# Shaping a nanobody against a stress-response A/B barrel protein

The target is a stress-response A/B barrel domain-containing protein.

Target sequence: MTIRNVVMWKLATEDPAERAEQAARIKAGLESLPAAVPEILSFEVGIDALFPGDNHDVVLIGDFADAEALQRYIDAPAHKEVAGYIRTVVGGRSAVDFEL

Starting nanobody, numbered sequentially along the chain: QVQLVETGGGLVQPGGSLRLSCTASGFIFKIYDMHWVRQAPGKGLEWLSSIRFLTNATSYADSVKGRFTISRDNAKNTLYLQMNSLQPDDTAVYFCARSELTPKSGEIAYWGQGTQVTVSS

Backbone model:
């Protein structure tokens, strides 16, 4: 039963140049994960185009075969590296994991 | 298990050229700023060059500007330093280095083992 993971982050910085660079680094890090984590069935990363600073800044939409596959992805070293960076720059996080 | 492995050092005559390579593993190479530094015999560490994430913007110490060129190949997880017009004062151990990603980053946190470059007649 496929699980869809949707995560959105709002960056803590108020500097537009820092926000843009941090969002780009998060996106590049997340987009490297499918090659390193076979549990990822599909993966889409977006950066807010219209209201930076007001909206959440980055969104991730990923699909996994089941909850156990999602947990292995969460525990993967490559995921931990990207998540570790995100924790140093994030001001807010929202997430939903739902069945398709 | 971050690893940075420098190769390409050796003995070269004054005016010669060398190309150093640094192969990275154990981290997502393409999201980091990368650097070259060197340590001459009996001296401290000297920063030489940096290449930034995404833009690949480069910077150089005055001592090497115009002679050295930093580059990277993210597909191969490899950092390069092309060194031209080498002089005896360039004799040193050359290190590949990686910055931290944190908001106070700019500090170099990981270093390779280094590769010896010797410039002599």

All structures and binding outcomes here are computed predictions rather than measurements.

## CDR1, CDR3 and the target's helices

What happens when CDR1 takes K30W/I31H/Y32K? The mutant underperforms badly in silico. In the starting nanobody, Lys30 rests on target Ala28, Ile31 lies against target Arg25 and Ala28, and Tyr32 hydrogen-bonds to target Glu81. The mutant cannot be placed reliably on the target, so its contacts are unknown, and the starting sequence remains the working design.

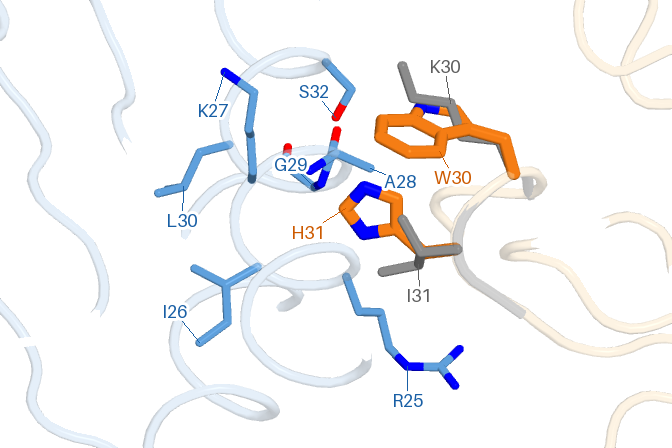
K30W and I31H laid onto the earlier pose near target Arg25 and Ala28, with old side chains gray, new ones orange and target residues blue. Dashes in these pictures mark polar contacts in a single prediction; the text follows the consensus of the predictions, so the two can differ.

What about removing a CDR3 side chain with T102G? This is predicted to improve binding, and the mutant becomes the working design. Binder Thr102 only grazes target Thr88, and Gly102 is similarly light on target Tyr85, Thr88 and Val89. Next door, however, binder Pro103 gains a backbone hydrogen bond to target Gln22. Glycine's flexibility may let the loop settle more comfortably.

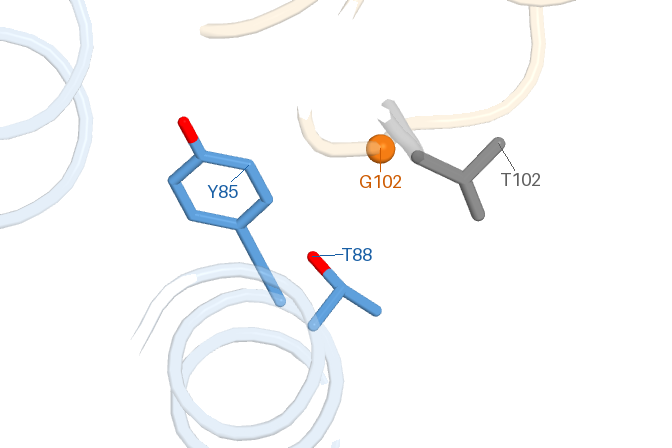
T102G beside target Tyr85 and Thr88.

How does D33W/L101I fare, with mutations in CDR1 and CDR3? It is predicted to bind far more weakly. Beforehand, binder Asp33 brushes target Arg25, while Leu101 nestles against target Arg25 and Tyr85. No dependable pose emerges afterward. Either tryptophan's bulk or isoleucine's branching near the backbone could be responsible.

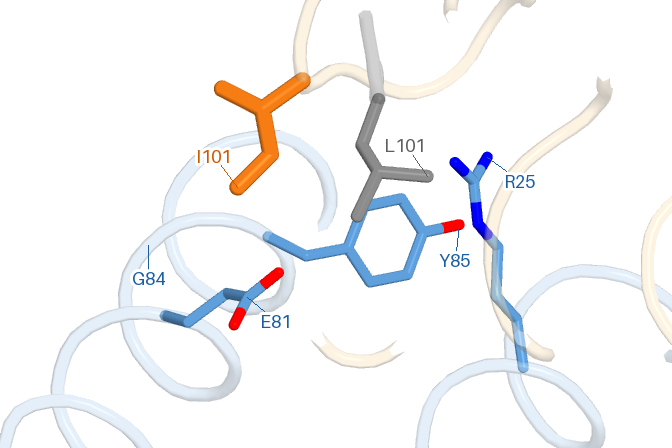
L101I with target Arg25 and Tyr85.

And if both mutations fall in CDR3, as in L101T/P103A? The pair is predicted to be very harmful. Binder Thr101 still meets target Arg25 and Tyr85, though with less nonpolar surface than leucine offers. Binder Pro103 sits on target Thr88 and Val89, whereas Ala103 only skims Thr88 and loses the backbone bond to target Gln22. The loop probably gives up both surface and shape.

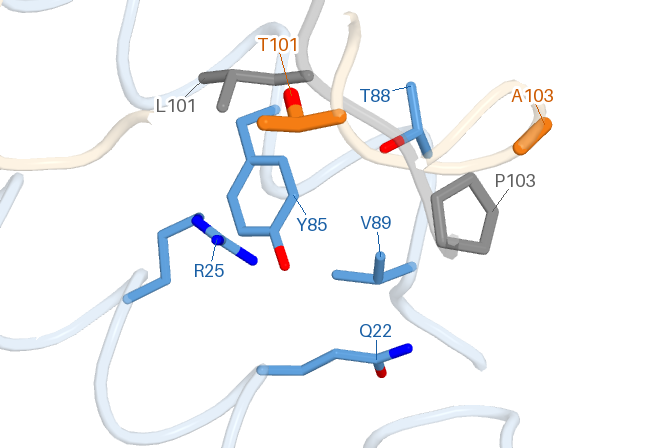
L101T and P103A among target Gln22, Arg25, Tyr85, Thr88 and Val89.

## Around target Ala28 and Glu81

What does I28V/I31E/F53N do across CDR1 and CDR2? It is predicted to impair binding severely. In the working design, Ile28 leans on target Glu81, Ile31 on target Ala28 and Gly29, and Phe53 on target Ala24, Arg25 and Ala28. The mutant has no trustworthy pose. Polar side chains plausibly suit this alanine-rich patch poorly, although the mutations cannot be judged separately.

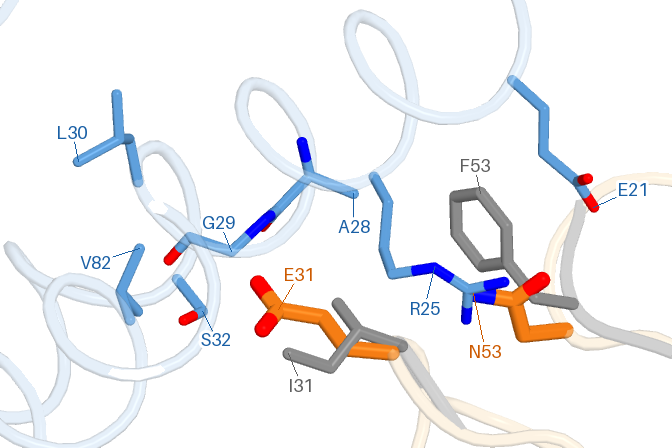
F53N and I31E laid onto the earlier pose, near target Arg25, Ala28 and Gly29.

What does F53K do by itself? The mutant underperforms by a wide margin in silico, and its placement is uncertain. Lysine might seem a partner for nearby target Glu21, but it removes the ring covering target Ala24, Arg25 and Ala28 and brings positive charge toward that arginine. This site appears to want a broad, largely nonpolar face.

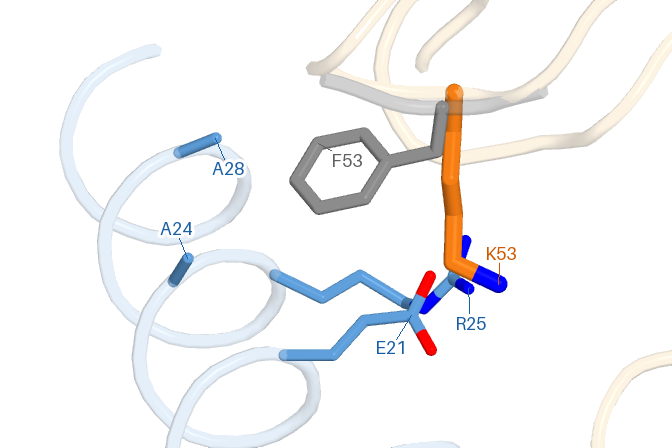
F53K laid onto the earlier pose, with target Glu21, Ala24, Arg25 and Ala28.

Where does K30L/S105P/E107P lead? The mutant is predicted to bind more tightly, and all three mutations are carried forward. In CDR1, Leu30 touches target Ala28 as Lys30 does, but offers that methyl group an uncharged neighbor. Binder positions 105 and 107 make no lasting target contact before or after. The prolines may stiffen CDR3, but their contribution cannot be separated from the leucine's.

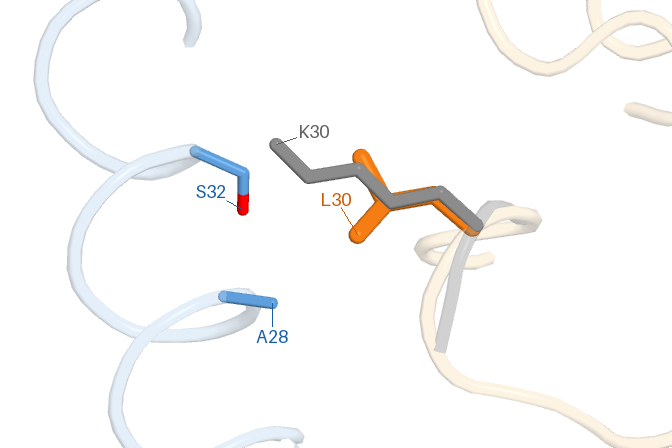
K30L beside target Ala28 and Ser32.

What should we expect from L30H/I31V/L101F? Binding is predicted to be much weaker. Binder His30 trades leucine's packing against target Ala28 for a hydrogen bond to its backbone. Binder Val31 keeps its backbone bond to target Arg25 but no longer packs against that residue, while Phe101 meets target Arg25 and Tyr85 as leucine does. Reduced nonpolar contact in CDR1 is one possible cause.

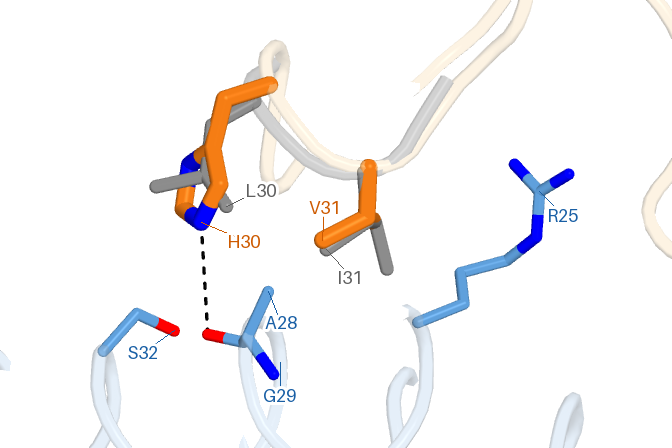
I31V and L30H near target Arg25, Ala28 and Gly29.

How about I28P/Y32F/G102T? The combination is predicted to be strongly harmful, and it yields no convincing pose. The working design hydrogen-bonds to target Glu81 through the Ile28 backbone and through Tyr32. Proline has no backbone NH and phenylalanine no hydroxyl, so both bonds are at risk. Binder Thr102 also undoes the earlier glycine mutation.

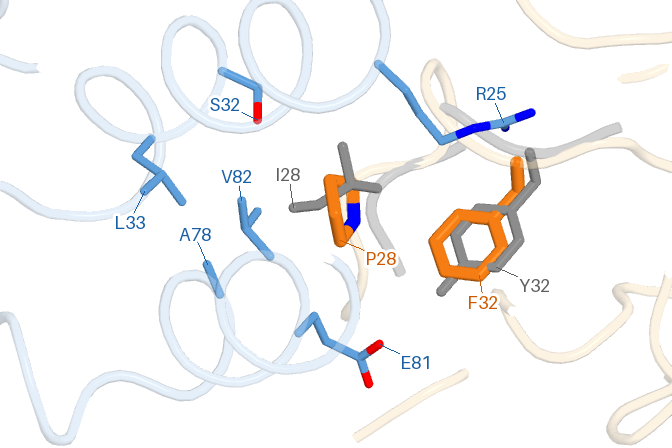
I28P and Y32F around target Ala78, Glu81 and Val82.

What comes of F53W/A109G? The mutant outperforms the working design in silico and takes its place. Binder Trp53 retains phenylalanine's contacts with target Ala24, Arg25 and Ala28, and adds packing and a hydrogen bond with target Glu21. Binder Leu54 now settles on target Ala24 as well. The larger ring and its NH offer a plausible explanation, though binder Gly109, which like Ala109 makes no stable target contact, could act indirectly.

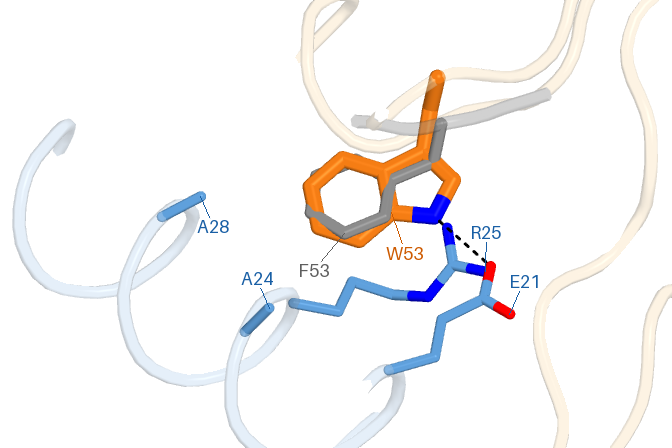
F53W with target Glu21, Ala24, Arg25 and Ala28.

## The CDR1 isoleucines and the neighboring loops

What if binder position 28 turns polar through I28N? This is predicted to impair binding. Asn28 keeps the backbone bond to target Glu81 and adds a hydrogen bond to target Ser32. Yet isoleucine's packing against Glu81 disappears, as does the contact of binder Leu30 with target Ala28. The new bond, which must compete with water, apparently fails to repay those losses.

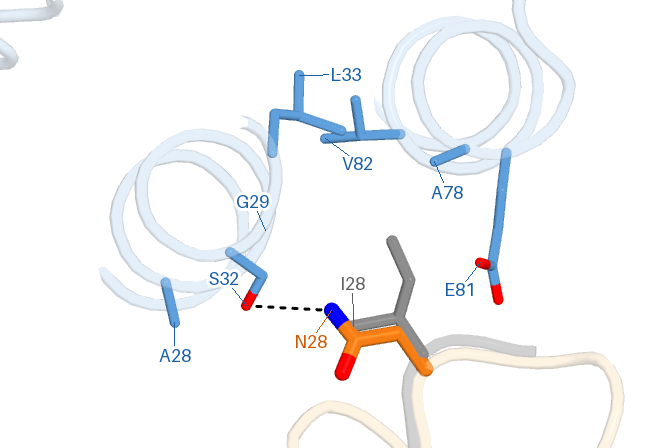
I28N near target Ala28, Ser32 and Glu81.

How does I28H/P103N compare with the working design? It underperforms greatly in silico. Binder His28 keeps isoleucine's contacts with target Glu81, hydrogen-bonds to target Ser32 and the Ala78 backbone, and lies against Ala78, while binder Ile31 picks up target Gly29. But Asn103 loses proline's bond to target Gln22 and its snug fit on Thr88 and Val89. In CDR2, Trp53 slips off target Ala28 and Leu54 off target Ala24. Gains in one loop seem outweighed by losses in the others.

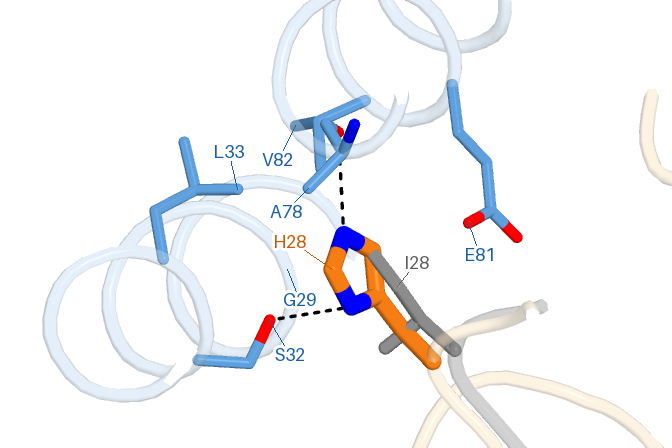
I28H among target Ser32, Ala78 and Glu81.

What follows from I31T, which exchanges one branched side chain for another? The mutant is predicted to bind far more weakly. Binder Thr31 keeps both the backbone bond to target Arg25 and the packing against target Arg25 and Ala28, so the contacts do not explain the result. Partly burying a hydroxyl may carry a cost.

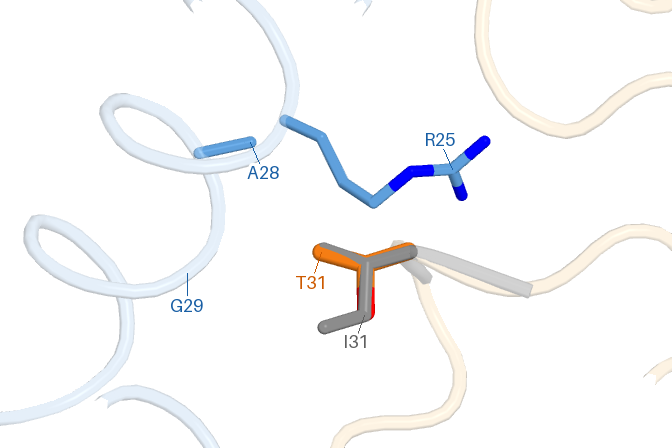
I31T beside target Arg25, Ala28 and Gly29.

What is the effect of L101D/G102N in CDR3? It is predicted to be highly harmful. Aspartate might be expected to pair with target Arg25, but binder Asp101 makes no persistent contact, abandoning leucine's place on Arg25 and Tyr85. Binder Asn102 merely brushes target Thr88. Packing is also lost between binder Tyr32 and target Glu81 and between binder Trp53 and target Glu21, suggesting that the disturbance spreads.

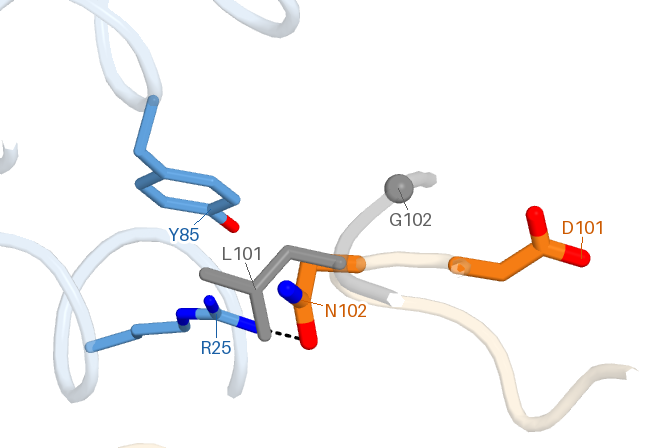
L101D and G102N near target Arg25 and Tyr85, with the old binder laid onto the new pose.

And a mutation in every CDR, I28K/L54V/K104T? This is predicted to impair binding sharply, leaving no reliable pose to inspect. In the working design, Ile28 engages target Glu81, Leu54 touches target Ala24, and Lys104 forms a salt bridge with target Glu18. Neutral threonine cannot keep that charge pairing, but any of the mutations might contribute.

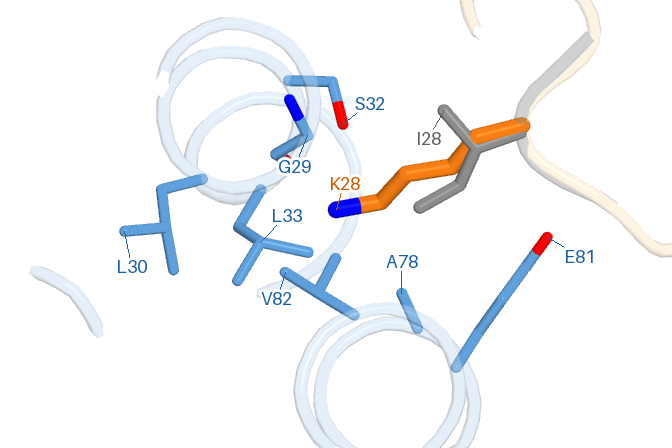
I28K laid onto the earlier pose, near target Ser32, Ala78 and Glu81.

## The surface around target Arg25

What happens when W53F/G102T restores two starting residues? The mutant underperforms heavily in silico. Binder Phe53 holds target Ala24 and Arg25 but loses tryptophan's contacts with Glu21 and Ala28, and binder Leu54 leaves Ala24. Binder Thr102, like glycine, has only glancing contact. The result agrees with the earlier gains at these positions without showing which reversal costs more.

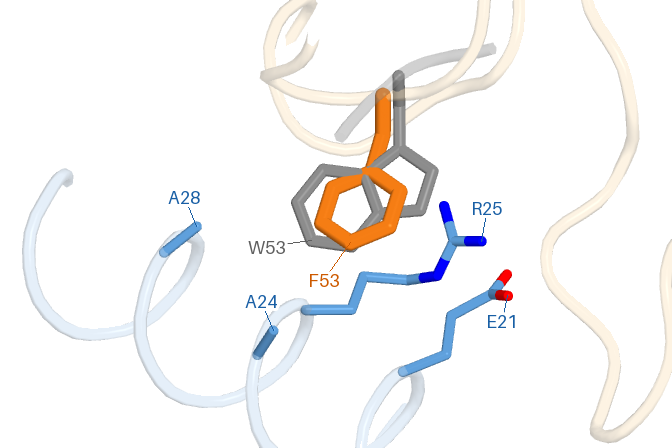
W53F with target Glu21, Ala24, Arg25 and Ala28.

What does a tryptophan do in CDR1, as I31W? Much weaker binding is predicted. Binder Trp31 keeps isoleucine's contacts with target Arg25, adds a hydrogen bond to that residue's backbone, and exchanges target Ala28 for Gly29, Val82 and Tyr85. Meanwhile, binder Tyr32 loses both its hydrogen bond and its packing with target Glu81. The large ring seems to win its contacts at its neighbor's expense.

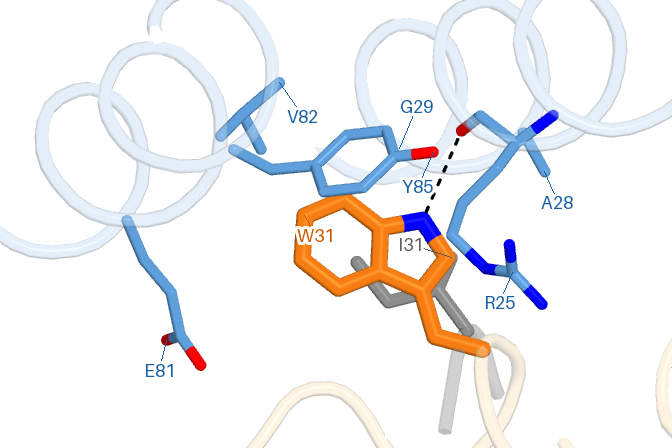
I31W among target Arg25, Gly29, Glu81, Val82 and Tyr85.

How does the nanobody respond to R52L/L54N/P103L? The set is predicted to be very harmful. Binder Arg52 sits near the like charge of target Arg25 but forms a salt bridge with target Glu21, and Leu52 does neither. Binder Asn54 gives up target Ala24 and scarcely reaches Glu21, against which binder Trp53 stops packing. Binder Leu103 only grazes target Gln22 and Thr88, losing proline's backbone bond and packing. Any relief from repulsion appears too small to compensate.

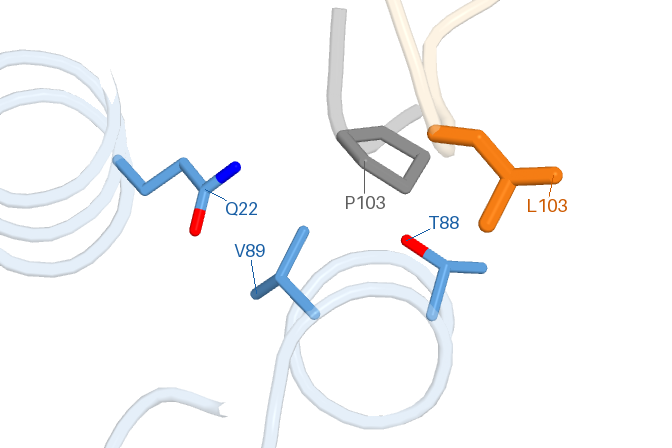
P103L beside target Gln22, Thr88 and Val89.

## The interface as a whole

The best design carries K30L/F53W/T102G/S105P/E107P/A109G. It far outperforms the starting nanobody in silico, and its interface is modelled with confidence.

Final sequence: QVQLVETGGGLVQPGGSLRLSCTASGFIFLIYDMHWVRQAPGKGLEWLSSIRWLTNATSYADSVKGRFTISRDNAKNTLYLQMNSLQPDDTAVYFCARSELGPKPGPIGYWGQGTQVTVSS

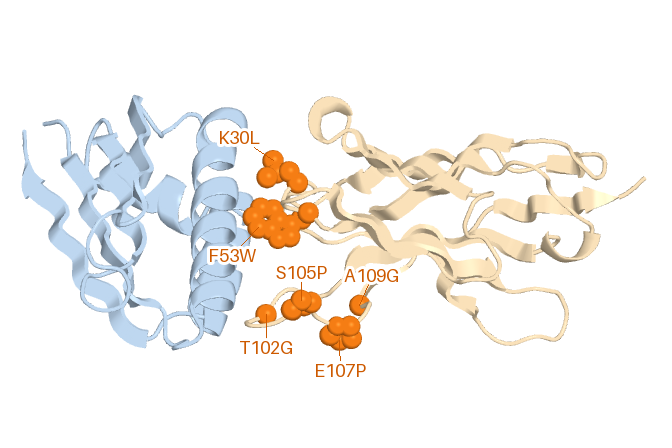
The final complex, with the target pale blue, the binder pale orange and side chains that differ from the start as orange spheres.

So what does this target want from a binder? The predictions favor closely fitted nonpolar side chains on its helices, supported by polar bonds to its glutamates. In CDR1, that means Ile28 and Tyr32 at target Glu81, Leu30 on target Ala28, and Ile31 against target Arg25 and Ala28. In CDR2, they favor an aromatic residue at 53, preferably tryptophan, flanked by Arg52 pairing with target Glu21 and Leu54 on target Ala24. In CDR3, they favor Leu101 on target Arg25 and Tyr85, glycine at 102, Pro103 on target Thr88 and Val89 with its backbone bonded to Gln22, and Lys104 paired with target Glu18.

Single mutations give the clearest evidence about what to avoid in the binder: asparagine at 28, threonine or tryptophan at 31, lysine at 53 and threonine at 102. Replacing Leu101 or Pro103 also looks costly, though that evidence comes only from combined mutations. Above all, the predictions disfavor adding a hydrogen bond at the price of existing packing.